# A helical minibinder for ribonuclease VapC

Our target was ribonuclease VapC from Actinomycetes, a member of a family of RNA-cleaving toxins. The site was a largely hydrophobic patch between helices, flanked by loops and edged with acidic side chains.

Here is the target sequence, possibly one domain of the protein: MRLVLDASVLIAWLDPEDAHHEQVLHALNGAAREEWAISSLTLAEVMTRAAADEERFAALGEAIADLELVVLPVDDGDAESLARLRSVSGLRMPDCCVLLTASAHGGRILSTDAQLVRRAGDLGLDARLP

And here is the 86-residue starting binder: SLREFIKSLFPDSESVLELIDFFFDNQDKLDREATIEFLEKFRDAVREKQEELAKKDPSEVDQDVKDALVVIRRRIAEDLVALYNQ

Predicted structure:
Amino acid sequence: MRLVLDASVLIAWLDPEDAHHEQVLHALNGAAREEWAISSLTLAEVMTRAAADEERFAALGEAIADLELVVLPVDDGDAESLARLRSVSGLRMPDCCVLLTASAHGGRILSTDAQLVRRAGDLGLDARLP
Amino acid sequence: SLREFIKSLFPDSESVLELIDFFFDNQDKLDREATIEFLEKFRDAVREKQEELAKKDPSEVDQDVKDALVVIRRRIAEDLVALYNQ
């Protein structure tokens, strides 16, 4: 079983003060025995948003590494699929990468973003709020 | 017991077994900094064990052990994030 995480879930996990922190912890603990996957672009987005300075960036990078995420690539073969996902969903490109990751590699999406969850459902993908 | 289960993952590492016993014997007495120190050492031991198992023939490694190490590593990370943000 594969769980595809978006940036909102990782950001909430990393920050005990995030409004969704407890809900995300609960959801991930319920999926503890599953493979956790993320798009390489989603991971880059999280690292960019989470880092305020060099020391904090390194500490957060260690914590993220310990989640043992399967990082799935986006390559030149995915360009047409991403363009179609963007066109039909209206979501930002990083969110389209989440949809692509789930559709191309399988699994269910976990996200705190209700719009992303709705759009994934419209496309026949399994997506859930925590 | 949780202590004996965790110790069973490190059968050949006396230093790790002593670390685990120390933590379980003293966990109610450890302050924040001591708990962080233990968790970081335990995290490193889990990482090292995973690297060791990754070098072996897959047929020689119990998948339940590999799965348990992933779960334990994730829980350590969760606890450390909480402690770092206190």

The structures were computed, and every effect on binding came from a calculation on the interface, not from an experiment.

The binder laid its fourth helix across the target's W13, L14, L25, W36 and L67, while its third and fourth helices together faced the acidic E62, D66 and E68. Each mutant was built from the best design so far, which I'll call the current lead, and compared with it.

## Along the fourth helix

Let's begin with A77V. The binder's small A77 rested against the target's W13. Predicted binding became far weaker, and the mutant could not be placed reliably on the target. Valine branches right beside the backbone and suits helices less well than alanine, so it may have crowded a close approach.

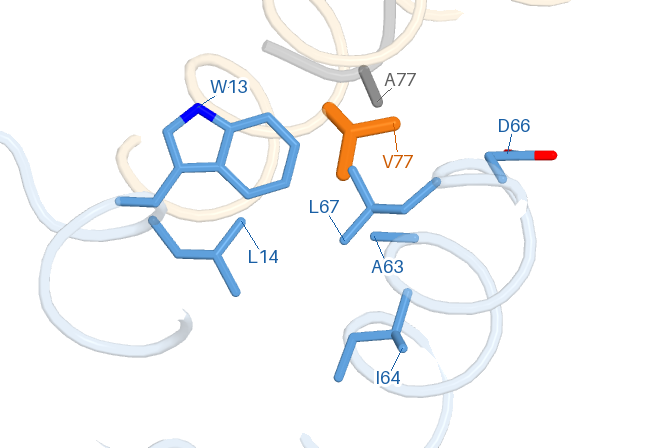
A77V near the target's W13, L14 and L67, with the old side chain in gray, the new one in orange and target residues in blue. In every panel, a dashed line is a polar contact in that particular model; the description keeps to bonds found in a majority of the models.

Still on the starting design, we come to R73Y. This binder arginine lay against the target's D66 and E68 and formed salt bridges with both. The modelled interaction got much weaker, with no trustworthy arrangement of the two chains. Tyrosine offers bulk but no positive charge, which probably left both carboxylates short of a partner.

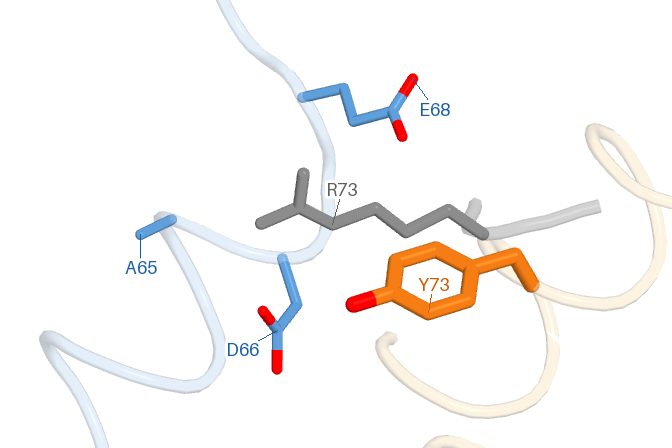
R73Y beside the target's D66 and E68.

The next mutant combined L69V and N85A. The binder's L69 had no steady contact with the target, while N85 leaned on the target's P16. Together the replacements were expected to hurt badly, and the docking became uncertain. Valine might have disturbed the helix, or alanine might have lost the contact at its end; the pair could not tell us which.

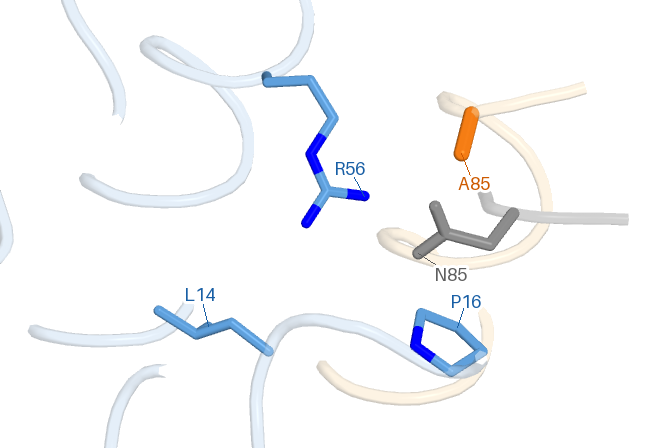
N85A with the target's L14, P16 and R56.

What about adding one carbon, with V81I? The binder's valine sat against the target's W13 and L14. Predicted binding was weaker. Isoleucine kept L14 but left W13 for the target's L60, A63, I64 and L67. The binder's D64 and D67 gained salt bridges to the target's R33, while its contacts with A32, and that of A77 with W13, disappeared. The extra bulk seems to have shifted the whole helix into a less favorable position.

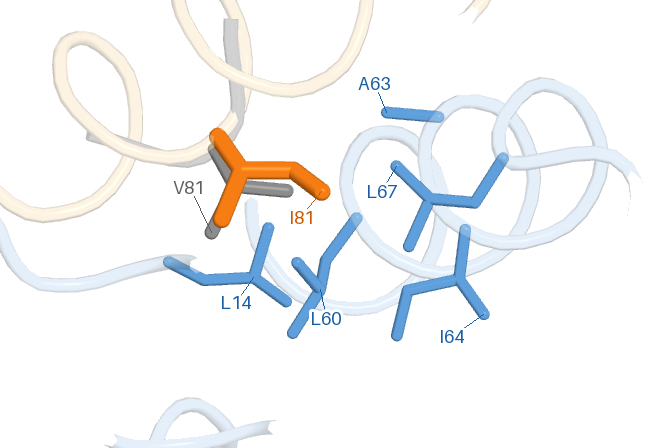
V81I among the target's L14, L60, A63, I64 and L67, with the old binder laid onto the new pose.

## The binder's arginines

R74E reversed a charge. The binder's R74 hydrogen-bonded to the target backbone at A32, E34 and L67, and lay along W36 and L67. The modelled interaction weakened drastically, leaving no dependable pose. Arginine can donate hydrogen bonds to several backbone carbonyls at once. Glutamate cannot, and it probably met repulsion from this acidic neighborhood as well.

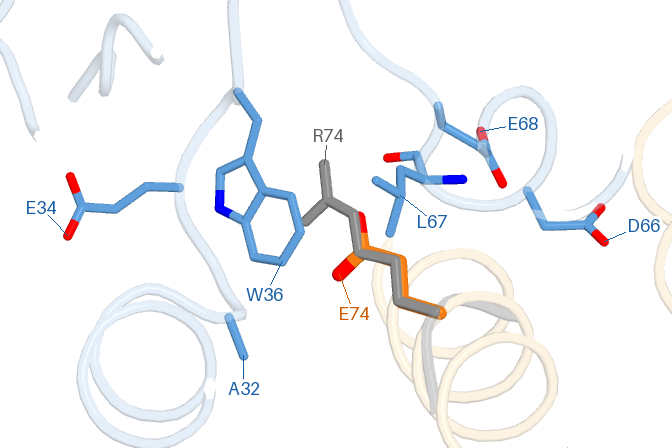
R74E near the target's A32, E34, W36 and L67, with the mutant laid onto the earlier design's pose.

Over on the third helix, R47G removed a binder side chain that made salt bridges with the target's E62 and D66. This was expected to hurt greatly, and no convincing complex emerged. The likely cost was twofold: the charge pairing went, and flexible glycine tends to destabilize a helix.

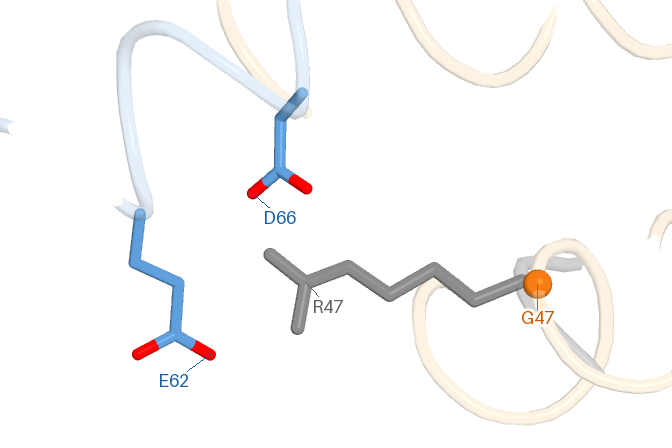
R47G opposite the target's E62 and D66.

## The middle of the site and its rim

Now consider E78L, again in the starting design. The binder's glutamate rested on the target's L25. Predicted binding grew stronger, and this mutant became the current lead. Leucine touched the target's W13 and L28 as well as L25. Nearby, the binder's A77 traded W13 for D66, V71 reached R33, and R74 added a hydrogen bond to the backbone of E68. A nonpolar side chain presumably suited this greasy patch better than a charge, which is costly to bury.

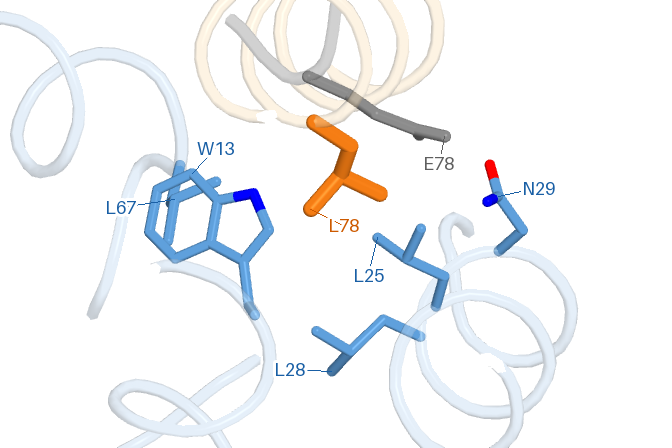
E78L with the target's W13, L25 and L28.

On that background came R73E, R74V and A77G together. In the binder, R73 had bridged the target's D66 and E68, R74 had held the target backbone at four residues, and A77 had touched D66. The modelled interaction got far weaker, and the binder's placement was unreliable. Charge repulsion, lost hydrogen bonds and a looser helix were all plausible, but their shares could not be separated.

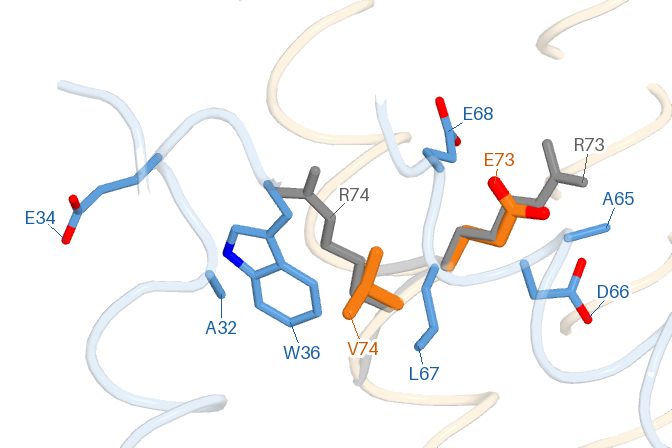
R74V and R73E near the target's W36, D66, L67 and E68, with the mutant laid onto the earlier design's pose.

Another mutant paired R75L with L78M. The binder's R75 hydrogen-bonded to the target's N29, and L78 nestled against W13, L25 and L28. The combination was expected to hurt. Methionine kept those neighbors and added N29 and W36, but leucine at 75 only grazed N29 and A32, and the binder's N85 lost a hydrogen bond to the target's L14. Lost polar contacts may have outweighed the wider packing, though neither replacement was tested alone.

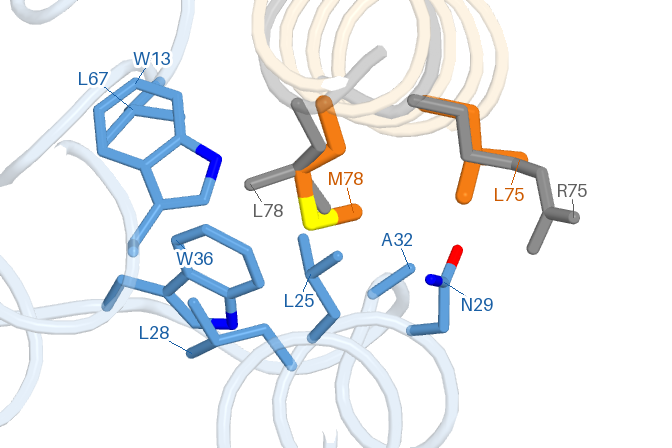
L78M and R75L with the target's W13, L25, L28, N29 and W36.

## The end of the fourth helix

With N85Y we return to the helix tip. In the current lead, the binder's N85 hydrogen-bonded to the backbone of the target's L14 and touched P16. Here predicted binding weakened. Tyrosine kept P16 and reached the target's R56, but the hydrogen bond was gone. A short amide apparently fitted this spot better than a large ring.

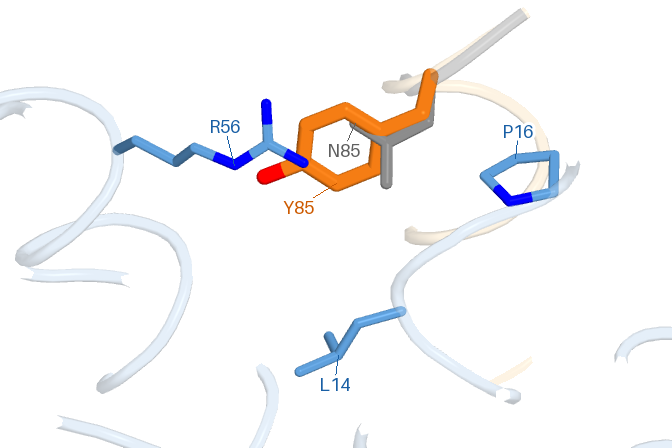
N85Y with the target's L14, P16 and R56.

## The acidic edge

R47H put histidine in place of the binder arginine that bridged the target's E62 and D66. The modelled interaction got weaker, and histidine made no lasting contact with the target. It is shorter and mostly uncharged at neutral pH, so, taken with the glycine mutant, this suggested that the position needed both reach and positive charge.

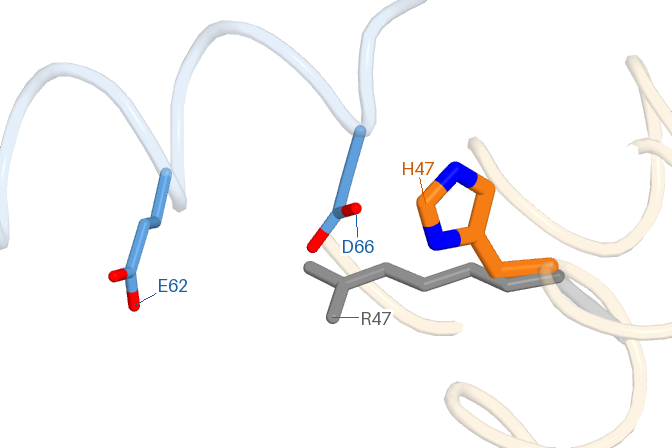
R47H opposite the target's E62 and D66.

One turn away, R43K exchanged one basic residue for another. The binder's R43 lay against the target's D66. This replacement was expected to hurt. Lysine did form a salt bridge with D66, but the binder's R47 lost its own. The two may have competed for one carboxylate, so that a new bridge brought no net gain.

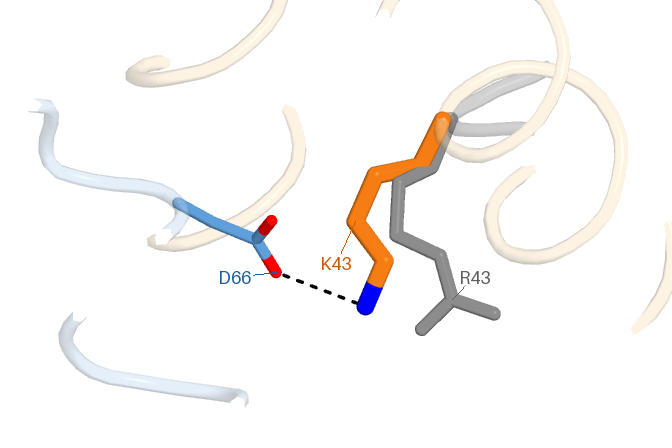
R43K beside the target's D66.

## Around the target's N29 and A32

Next were R75K and A82S, still on the E78L design. The binder's R75 hydrogen-bonded to the target's N29, and A82 just brushed P16 and H21. The pair gave stronger predicted binding, and both were carried into the current lead. Lysine kept the bond to N29, while serine lightly touched the target's H21 and L25. Such similar contacts did not explain the gain, and neither replacement could claim it alone.

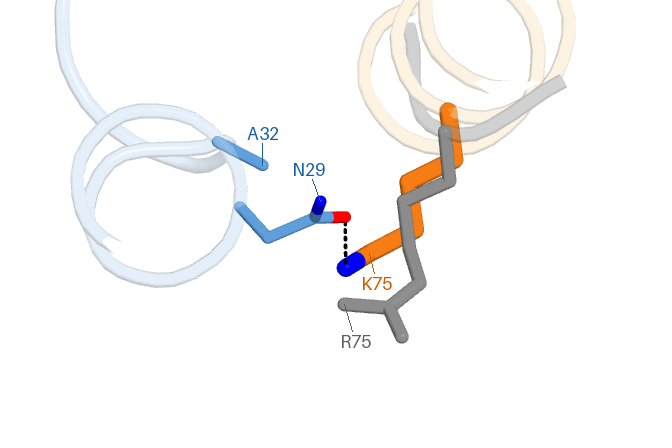
R75K with the target's N29 and A32.

Then came V71Q, at a binder valine that sat against the target's A32 and R33. Predicted binding was much weaker. Glutamine kept R33 but lost A32, even as the binder's R74 gained a contact with the target's E68. A compact nonpolar side chain probably fitted this loop better than a long polar one, although the contact changes seemed small for so large an effect.

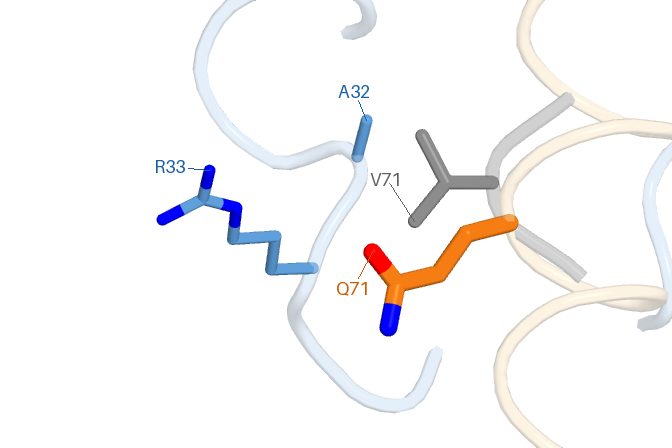
V71Q against the target's A32 and R33.

## The periphery

F22W, D79M and Y84Q arrived together. The binder's F22 and D79 had no steady target contacts, whereas Y84 touched the target's A59 and made a backbone hydrogen bond with R56. The modelled interaction got stronger, and the current lead took on all three.

None of the new side chains contacted the target steadily. Elsewhere, however, hydrogen bonds appeared from the binder's K75 to the target's N29 backbone, from the A77 backbone to W13, and from S82 to H21. The helix may have settled more snugly, but we could not assign that to any one replacement.

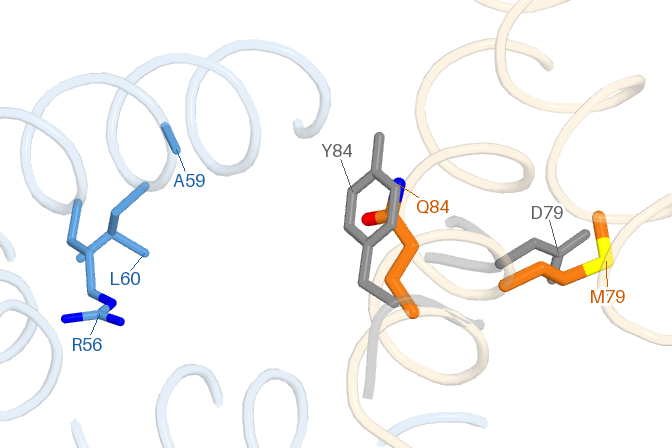
Y84Q and D79M with the target's R56, A59 and L60.

Q27K changed a residue on the binder's second helix with no steady target contact. Predicted binding was essentially unchanged, and the current lead kept its glutamine. Lysine made no lasting contact either, so the added charge was probably too distant to matter.

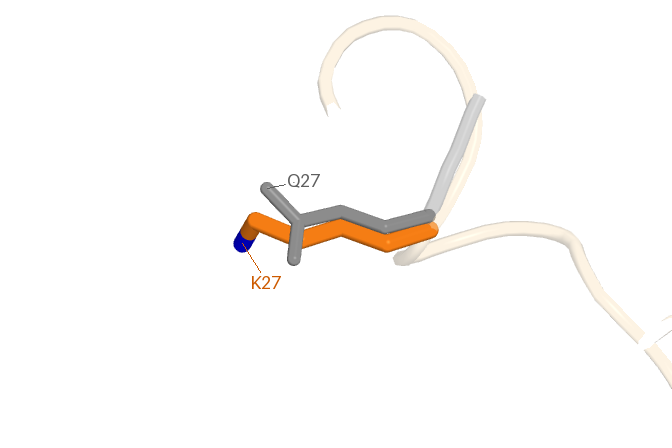
Q27K, with no target residue close enough to be drawn.

## The central face of the fourth helix

R74I, L78Q and V81P changed three successive turns. The binder's R74 had bonded to the target backbone, L78 had touched the target's W13, L25, L28 and N29, and V81 had met W13 and L14. The set was expected to hurt severely, and no reliable complex was found. Isoleucine cannot make arginine's hydrogen bonds, glutamine brings polarity to a nonpolar patch, and proline disrupts helices. Any or all could have contributed.

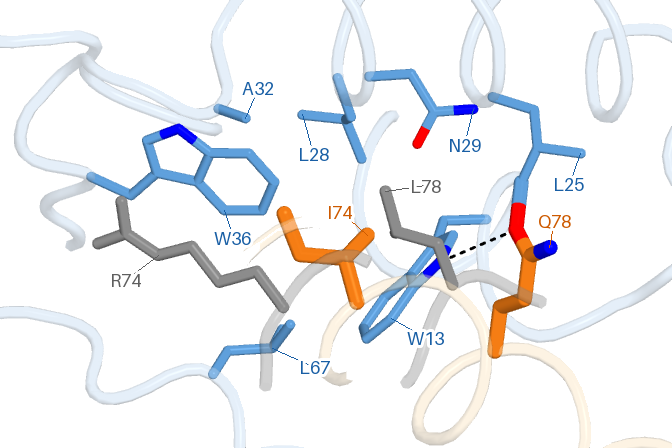
R74I and L78Q with the target's W13, L25, L28, W36 and L67.

## What this target wants

The best design overall carried F22W, R75K, E78L, D79M, A82S and Y84Q. Its predicted binding was far stronger than that of the start, and its interface was modelled with confidence, though whether it really binds remained unknown.

Here is its sequence: SLREFIKSLFPDSESVLELIDWFFDNQDKLDREATIEFLEKFRDAVREKQEELAKKDPSEVDQDVKDALVVIRRKIALMLVSLQNQ

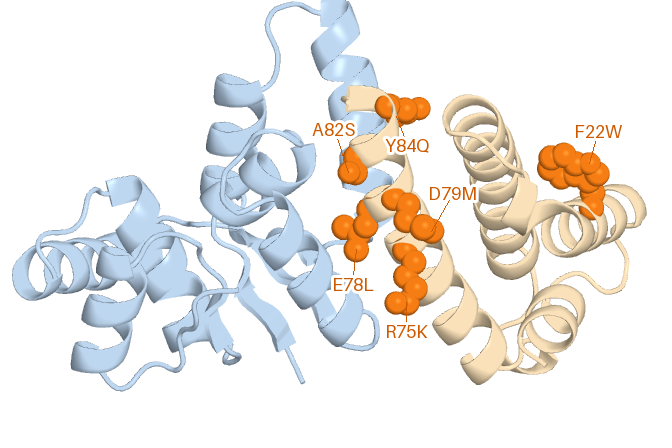
The final complex, with the target in pale blue, the binder in pale orange and the side chains that differ from the start as orange spheres.

So what did the predictions favor? At the center, they favored a closely fitted nonpolar face on the binder: leucine at 78 against the target's W13, L25 and L28, alanine at 77, valine at 81 against W13 and L14, and valine at 71 against A32 and R33.

Around it, they favored binder arginines at 43, 47 and 73 facing the target's acidic edge, especially D66, and another at 74 bonding to the target backbone. Asparagine at 85 suited the target's L14 and P16. Lysine at 75 and serine at 82 offered hydrogen bonds to the target's N29 and H21, though they were tested only as a pair.

The predictions argued against extra bulk at binder positions 77, 81 and 85, a charge at 78, a long polar side chain at 71, and giving up those interface arginines, even for lysine at 43. A new contact was worth judging by what it displaced.